The target is a bacterial carrier domain-containing protein, possibly a single domain of it.

Target sequence: MKEKIVAIIREMAAEYGWSVVSDFSDDTVLLESGLDSLGFAILVARLEEELQYDPFSMMDEPVYPRTLGEFVAVYERYAS

Starting nanobody, numbered sequentially along the chain: QVQLVESGGGLVQAGDSLRLSCAASGRTRSYIGDGWFRQALGKEREFVAVILAIFGPPYYTDSVKGRFTISRDNAKNTVYLQMNSLKPEDTAVYYCARYDARNKSYGFDEESFDYWGQGTQVTVSS

Folding the sequences together gives this model.
């Protein structure tokens, strides 16, 4: 899961000409890594296309992950 | 395929308020957000506001900050633009647009929005 998410982030960075951190860890704060709110929205949309589910639409109570580790955990929680 | 239908336009006086609605039918897999553009006579279509599908503040063009509020009702698949303290320079055709993941550029340029409504006229008299 993490490797897939990071691969998509790097693909987006190359596509849009972003500077992103060279290494991603579970402690990486996503909004300090080169992503902004629009980048987050695009990432979630591309992951839905790839994975065929959107965990944020499946939540009873929205969770807004801060770090890469938290973001990965959201996707792993709703994986079938 | 998604269809967007605007409503709520009309003729009002300066200082009045007006609420635009954008009803979406159908779905896209790559939904990112919904926004509003406007086009005054003889001008290019300009960005007004956008609300994203995930958490984050709405974005507004500077000339409408503090006067316009974009909001979303997910149960009705509808986006609203509350326009307060209207000015004659707000006179335009207002278009609803959907930001989809297959856009060609990053940001809120016209090219980033794949689906468009037909527009609703807002006229603000002095």
């Amino acid at each position: 899961m993490k490797e897939k998410i990071v691969a998509i982030i790097r693909e987006m960075a190359a596509e849009y000409g972003w500077s992103v951190v060279s290494d991603f860890s579970d402690d990486t704060v996503l909004l300090e890594s080169g992503l902004d709110s629009l980048g987050f929205a695009i990432l979630v949309a591309r992951l839905e296309e790839e994975l065929q589910y959107d965990p944020f639409s499946m939540m009873d109570e929205p969770v807004y992950p801060r770090t890469l580790g938290e973001f990965v955990a959201v996707y792993e929680r709703y994986a079938s | 395929q998604v269809q967007l239908v605007e409503s709520g336009g009309g003729l009002v006086q300066a200082g009045d308020s007006l609420r635009l609605s954008c009803a979406a039918s159908g779905r896209t897999r790559s939904y990112i957000g919904d926004g509003w553009f406007r086009q005054a006579l003889g001008k290019e279509r300009e960005f007004v506001a956008v609300i994203l599908a995930i958490f984050g503040p709405p974005y507004y063009t500077d000339s409408v900050k503090g006067r316009f509020t974009i909001s979303r009702d997910n149960a009705k698949n509808t986006v609203y633009l509350q326009m307060n303290s209207l000015k004659p320079e707000d006179t335009a055709v207002y278009y609803c647009a959907r930001y989809d993941a297959r856009n060609k550029s990053y940001g809120f340029d016209e090219e980033s929005f794949d689906y468009w409504g037909q527009g609703t006229q807002v006229t603000v008299s002095s």

All structures and outcomes here are computed predictions, and none has been measured in an experiment.

Q: What does Tyr31Arg, in the binder's CDR1, do to the starting design?

A: It makes no real difference in the prediction, so the parent sequence stays. Tyrosine and arginine both only graze the target's Ala45. The binder's Arg29 gains a hydrogen bond to the backbone of target Gln52, without evident benefit.

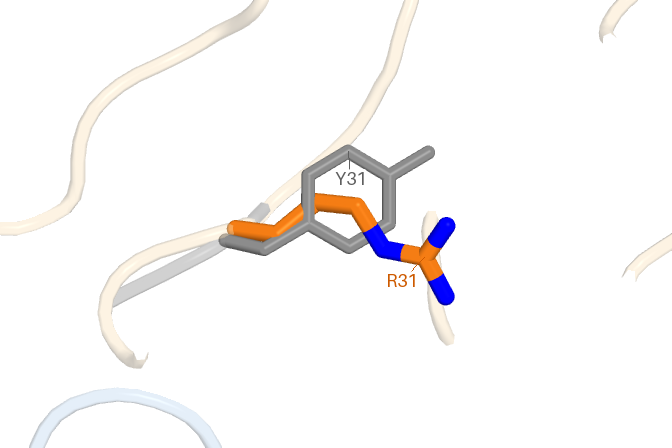
Tyr31Arg, with the old side chain gray and the new one orange; target residues, blue in these close-ups, are too distant to appear here. The close-ups each come from a single predicted structure, whose polar contacts are dashed; the text goes by what most predictions agree on, which may be fewer bonds.

Q: How does Ser105Lys, in CDR3, fare?

A: It is predicted to be tolerated, but is not kept. Serine brushes the target's Tyr16 and lysine finds no lasting partner, so there is apparently little to lose here.

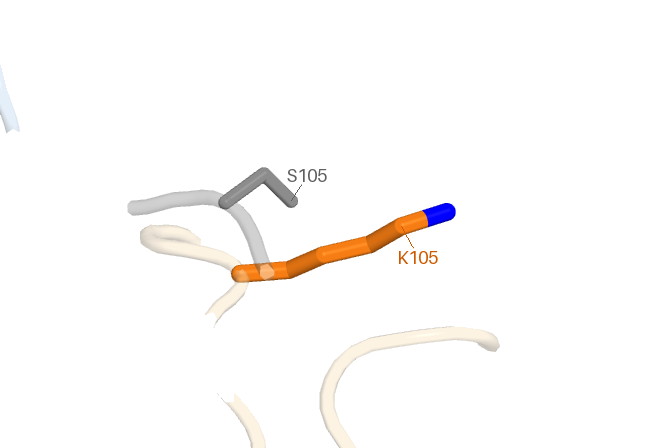
Ser105Lys, with no target residue near enough to draw.

Q: What happens when Ser30Gly in CDR1 is paired with Asn103Val in CDR3?

A: The mutant is a better predicted binder and becomes the parent sequence. Ser30 only skimmed the target's Ala45 and Glu49, whereas Gly30 makes a backbone hydrogen bond to Glu48. Position 103 goes from a faint contact with target Tyr16 to a backbone hydrogen bond with it. The binder's Ile32 and Phe55 also gain packing, on Ala45 and Leu31 respectively. Both loops may sit more snugly, but this mutant cannot apportion the credit.

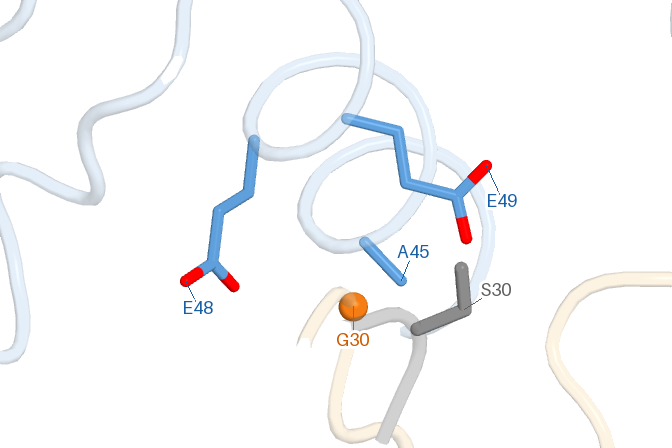
Ser30Gly beside the target's Ala45, Glu48 and Glu49.

Q: What follows from Ile32Val in CDR1?

A: It comes out level in the prediction and is not adopted. The shorter valine keeps the target's Ala41 and Ile42 but gives up Ala45. The binder's Tyr99 now reaches Ile42, and Ala101 packs on Ala45 and makes a backbone hydrogen bond to Arg46. Meanwhile Arg29 and Gly30 let go of target Glu48, so gains and losses may cancel.

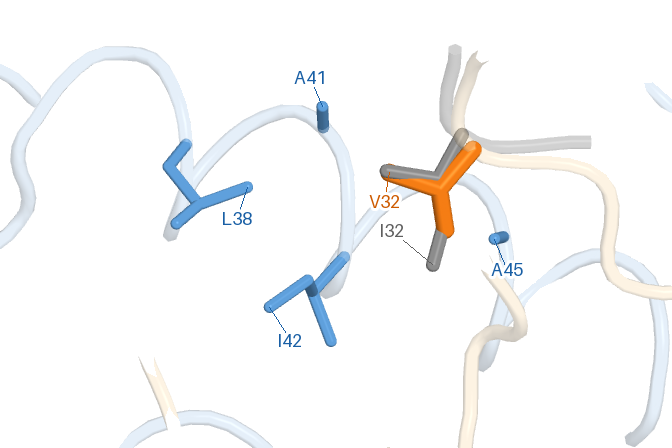
Ile32Val with target residues Leu38, Ala41, Ile42 and Ala45.

Q: What is the effect of Gly107Leu in CDR3?

A: It is predicted to be damaging, and glycine stays. Gly107 lies just within reach of the target's Leu38, and with leucine there the prediction settles on no reliable arrangement. The loop may lack room for a side chain, or need a backbone shape that glycine adopts most easily.

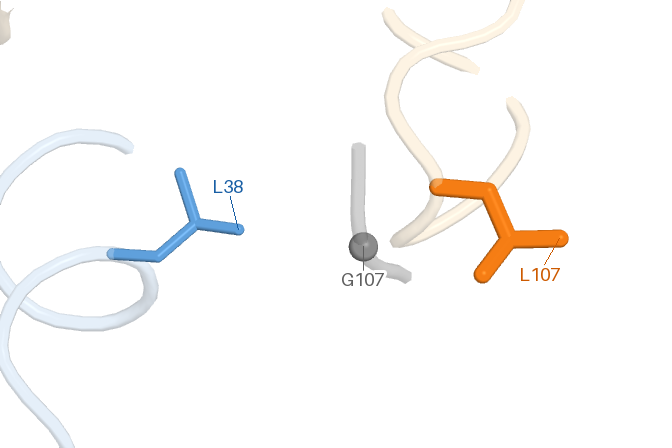
Gly107Leu next to the target's Leu38.

Q: How do Gly56Ala in CDR2 and Tyr99Ile in CDR3 perform together?

A: The pair is predicted to be neutral, leaving the parent sequence unchanged. Ala56 grazes the target's Ser37, as glycine did. Tyr99 rested on Leu38, but the shorter isoleucine holds no consistent contact. The binder's Ile54 trades target Phe56 for Ser37, and Phe55 leaves Leu31. Tyr99's contact therefore seems dispensable, at least alongside Ala56.

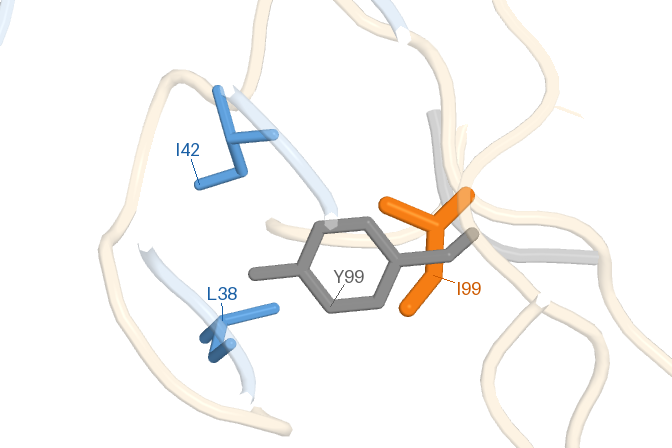
Tyr99Ile near the target's Leu38 and Ile42.

Q: Where does Tyr59Met, in CDR2, leave the design?

A: This mutant underperforms in silico and is dropped. Tyrosine lightly touches the target's Ser37 and Leu38, while methionine keeps neither contact. So faint a contact hardly explains the result, though a rigid ring may support this edge of the interface better than a flexible chain.

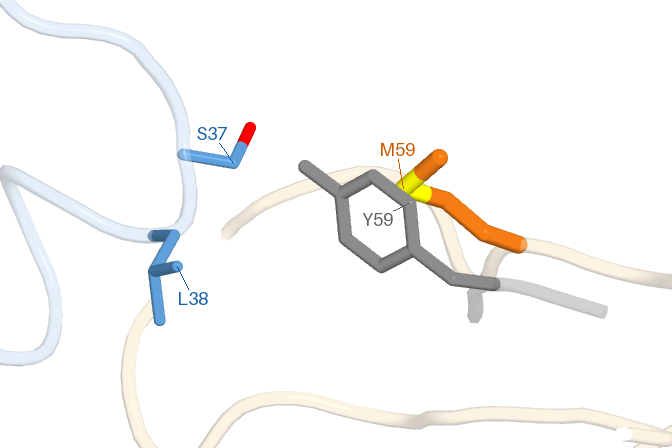
Tyr59Met with the target's Ser37 and Leu38.

Q: What does Ile54Leu, in CDR2, do?

A: It is predicted to destabilize the complex and is not kept. Isoleucine fills a hydrophobic patch formed by the target's Phe40, Ala41, Val44, Phe56 and Tyr64. Leucine, the same size but branched farther from the backbone, retains only Phe40 and Phe56. In CDR3, Val103 loses its hydrogen bond to Tyr16, and Tyr106 its packing on Asp36. Shape seems to matter here as well as hydrophobicity.

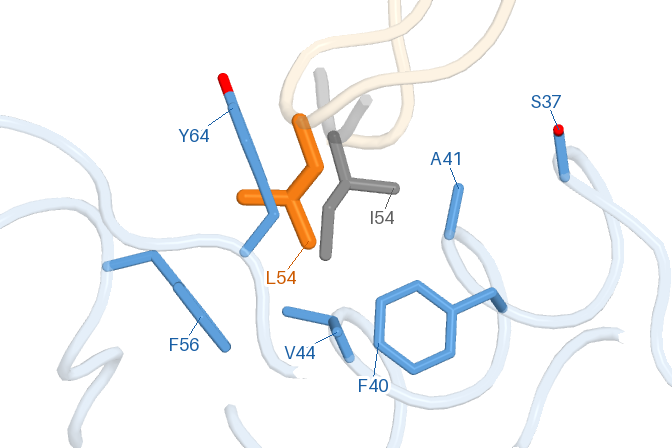
Ile54Leu among target residues Ser37, Phe40, Ala41, Val44, Phe56 and Tyr64.

Q: How does the mutant combining Ile32Val in CDR1 with Ile54Pro in CDR2 compare?

A: It comes out ahead in the prediction, and both changes enter the parent sequence. Val32 again keeps the target's Ala41 and Ile42 and releases Ala45. Pro54 covers Phe40 and Phe56 and, unlike leucine, holds Val44, though it gives up Ala41 and Tyr64. The binder's Phe55 exchanges target Leu31 for Phe56, Leu52 leaves Ser37, Tyr99 gains Ile42, and Ala101 makes a backbone hydrogen bond to Arg46. Since Ile32Val alone was neutral, the gain probably comes from proline or the pairing. Its compact ring may stiffen CDR2 in a shape that suits the patch.

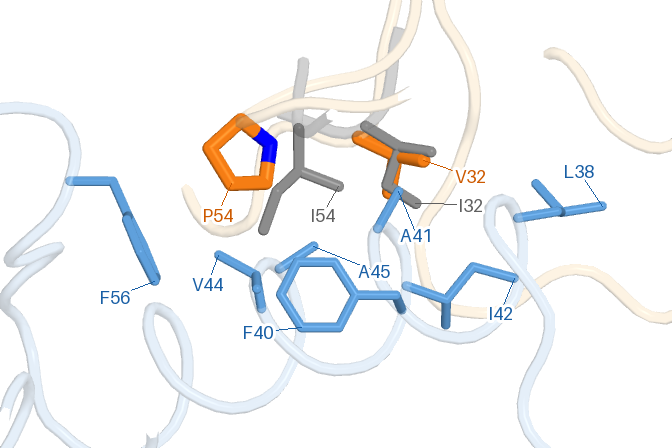
Ile54Pro and Ile32Val with the target's Leu38, Phe40, Ala41, Ile42, Val44, Ala45 and Phe56.

Q: What comes of Arg29Ala in CDR1?

A: The change is predicted to be advantageous and is carried forward. Arginine lay against the target's Glu48, Glu49 and Gln52, hydrogen bonding to the last, while alanine touches only Glu49. The contacts do not explain the gain. Possibly holding a long, flexible side chain in place cost more than it returned.

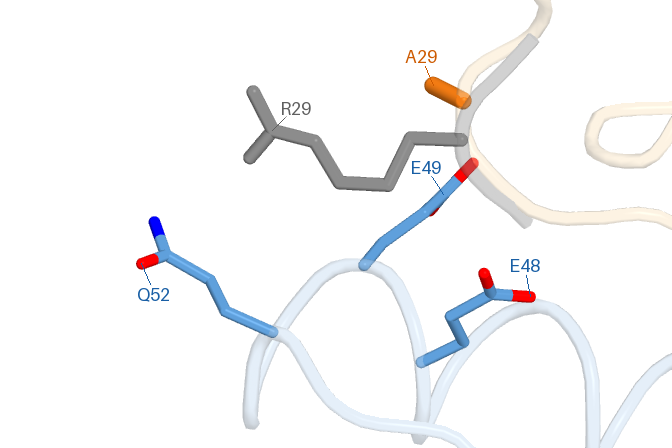
Arg29Ala facing the target's Glu48, Glu49 and Gln52.

Q: How does Pro57Glu, in CDR2, turn out?

A: The mutant outperforms the parent sequence in silico and replaces it. Both residues merely skim the target's Ser37, and the binder's Leu52 and Phe55 lose their packing on Ala41 and Pro65 respectively. No new contact accounts for the result. A freer backbone or a more polar surface might help.

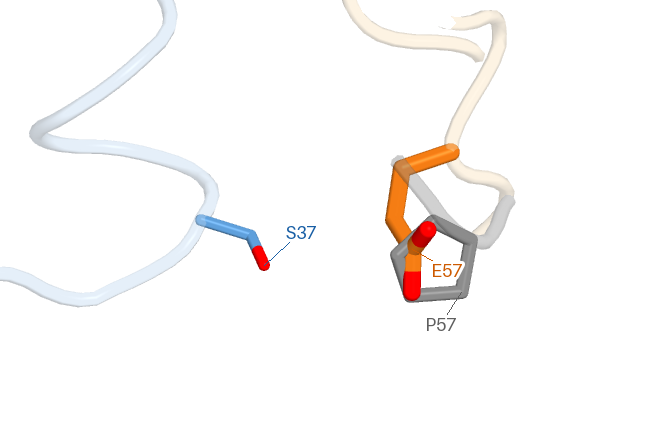
Pro57Glu near the target's Ser37.

Q: What do Tyr31Thr in CDR1 and Ala53Arg in CDR2 do together?

A: They give a poorer predicted binder, and neither is retained. Where Ala53 just touched the target's Ala41, arginine forms salt bridges with Glu48 and Asp54. Thr31 keeps tyrosine's light contacts with Ala45 and Glu48 but not Ala41. The binder's Ala29 and Leu52 gain some packing, but Asp100 approaches the like-charged target Glu49, Arg102 stops packing on Arg46, and Val103 loses its hydrogen bond to Tyr16. These disturbances in CDR3 may outweigh the salt bridges.

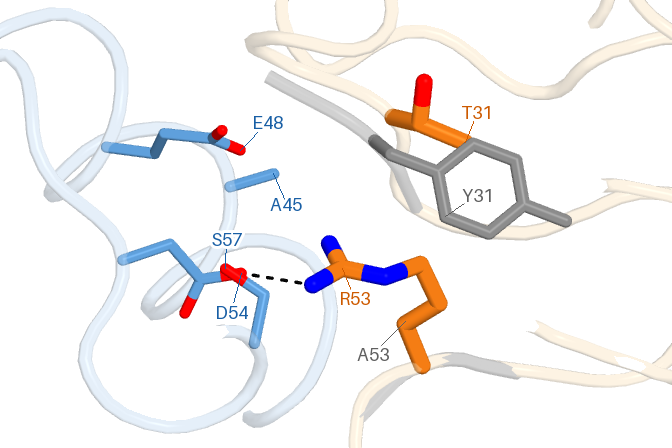
Ala53Arg and Tyr31Thr with the target's Ala45, Glu48, Asp54 and Ser57.

Q: And Ala53Arg by itself?

A: It is predicted to be tolerated, with no gain, so alanine stays. Arginine again pairs with the target's Glu48 and Asp54, and now lies along Ala41, Val44 and Ala45. The binder's Gly30 adds a backbone hydrogen bond to Glu49. Stripping water from the charges may cost as much as pairing them returns. The previous loss thus points toward Tyr31Thr or the combination.

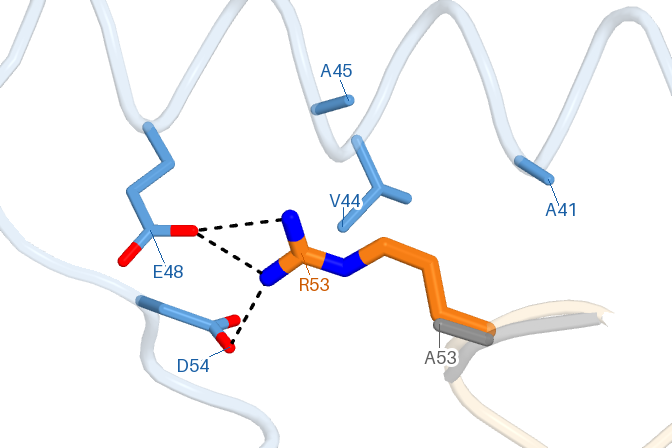
Ala53Arg with target residues Ala41, Val44, Ala45, Glu48 and Asp54.

Q: What happens when Val103Asn restores the original CDR3 residue?

A: The mutant comes out behind in the prediction, and valine remains. Both residues make a backbone hydrogen bond to the target's Tyr16, but asparagine replaces valine's packing on it with another hydrogen bond. Nonpolar contact appears to suit this aromatic residue better, which suggests that valine contributed to the earlier gain alongside Gly30.

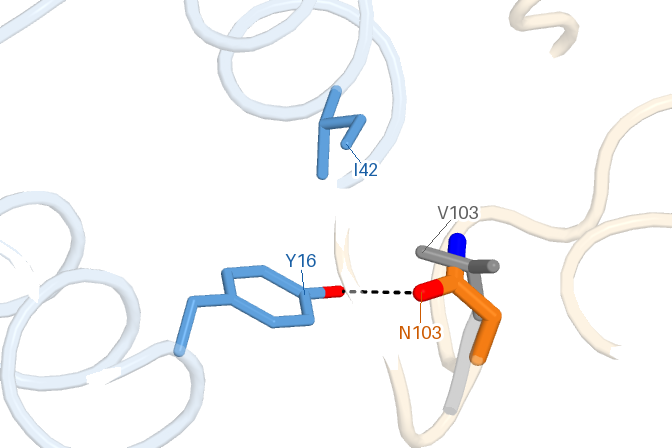
Val103Asn beside the target's Tyr16 and Ile42.

Q: What is the result of Phe108Pro in CDR3?

A: It is predicted to destabilize the complex severely and is discarded. Phenylalanine leans on the target's Leu38, with which proline makes no stable contact. The binder's Arg102 also parts from target Arg46, losing both packing and a like-charge approach, while Leu52 regains Ser37. Proline probably uncovers part of Leu38 and may also distort the loop.

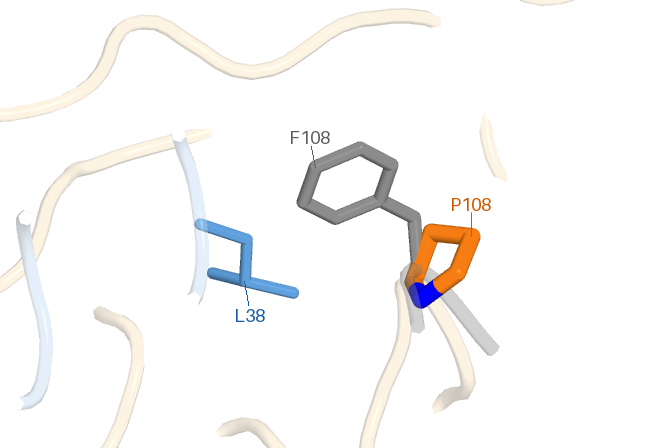
Phe108Pro next to the target's Leu38.

Q: How does Tyr31Thr fare alone in CDR1?

A: It is a poorer predicted binder, so tyrosine stays. Of tyrosine's glancing contacts with the target's Ala41, Ala45 and Glu48, threonine keeps only Ala45. The binder's Arg27 gains a salt bridge to Glu49, and Ala29 and Gly30 engage Glu48, but Tyr99 leaves Ile42 and Arg102 leaves Arg46. Arginine was tolerated here in the starting design, so a large side chain may help position the loops. This change could also account for the loss when paired with Ala53Arg.

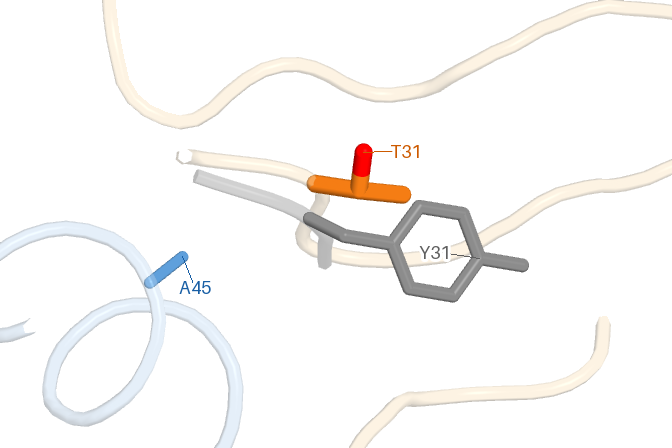
Tyr31Thr near the target's Ala45.

Q: What about Tyr59Phe in CDR2 together with Val103Asn in CDR3?

A: The pair is predicted to be damaging, and the parent sequence stands. Tyr59 by now packs on and hydrogen bonds to the target's Ser37, whereas phenylalanine, lacking the hydroxyl, only packs. Asn103 loses valine's packing and backbone bond, scarcely reaching Tyr16. The binder's Ala101 gains Ala45, and Asp100 nears the like-charged Glu49. Val103Asn was already unfavorable alone, so the hydroxyl's value remains unsettled.

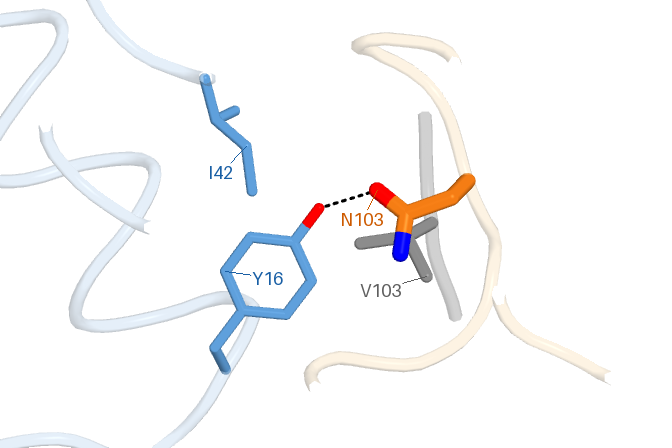
Val103Asn with the target's Tyr16 and Ile42.

The best design overall carries Arg29Ala, Ser30Gly, Ile32Val, Ile54Pro, Pro57Glu and Asn103Val. It is a far better predicted binder than the start, and its modelled interface is moderately confident.

Final sequence: QVQLVESGGGLVQAGDSLRLSCAASGRTAGYVGDGWFRQALGKEREFVAVILAPFGEPYYTDSVKGRFTISRDNAKNTVYLQMNSLKPEDTAVYYCARYDARVKSYGFDEESFDYWGQGTQVTVSS

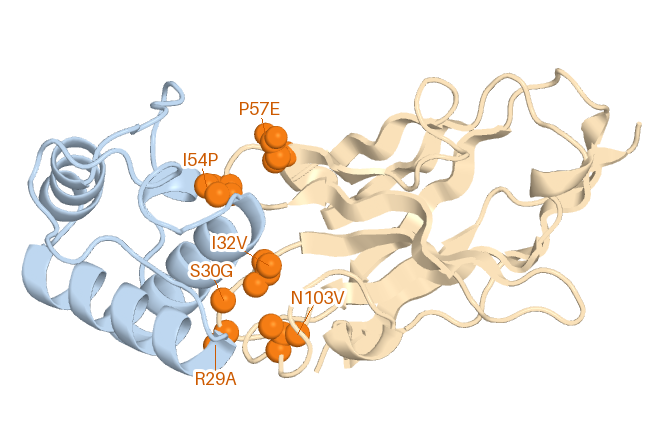
The final complex, with the target pale blue, the binder pale orange and side chains that differ from the start as orange spheres.

The predictions favor a binder that covers the target's hydrophobic helical surface with well-fitted nonpolar side chains. Target Leu38 is enclosed by the binder's Leu52, Tyr99, Tyr106 and Phe108; the ring at 108 appears important, and that at 99 more replaceable. Compact Pro54 and aromatic Phe55 suit the patch around target Phe40 and Phe56, while valine or isoleucine at 32 covers Ala41 and Ile42. Target Tyr16 prefers valine to asparagine at 103. The binder's Tyr106, never varied, spans Tyr16, Trp18 and Ile42 and hydrogen bonds to Asp36 and the Gly39 backbone.

Around this core, the predictions favor alanine at binder position 29, a large residue at 31, glutamate at 57, tyrosine at 59 and glycine at 107. The binder's Arg27 and Arg102 pair with target Glu48 and Glu49 respectively, but further salt bridges from position 53 bring no predicted gain. The residues to avoid are threonine at 31, leucine at 54 or 107, methionine at 59, asparagine at 103 and, above all, proline at 108.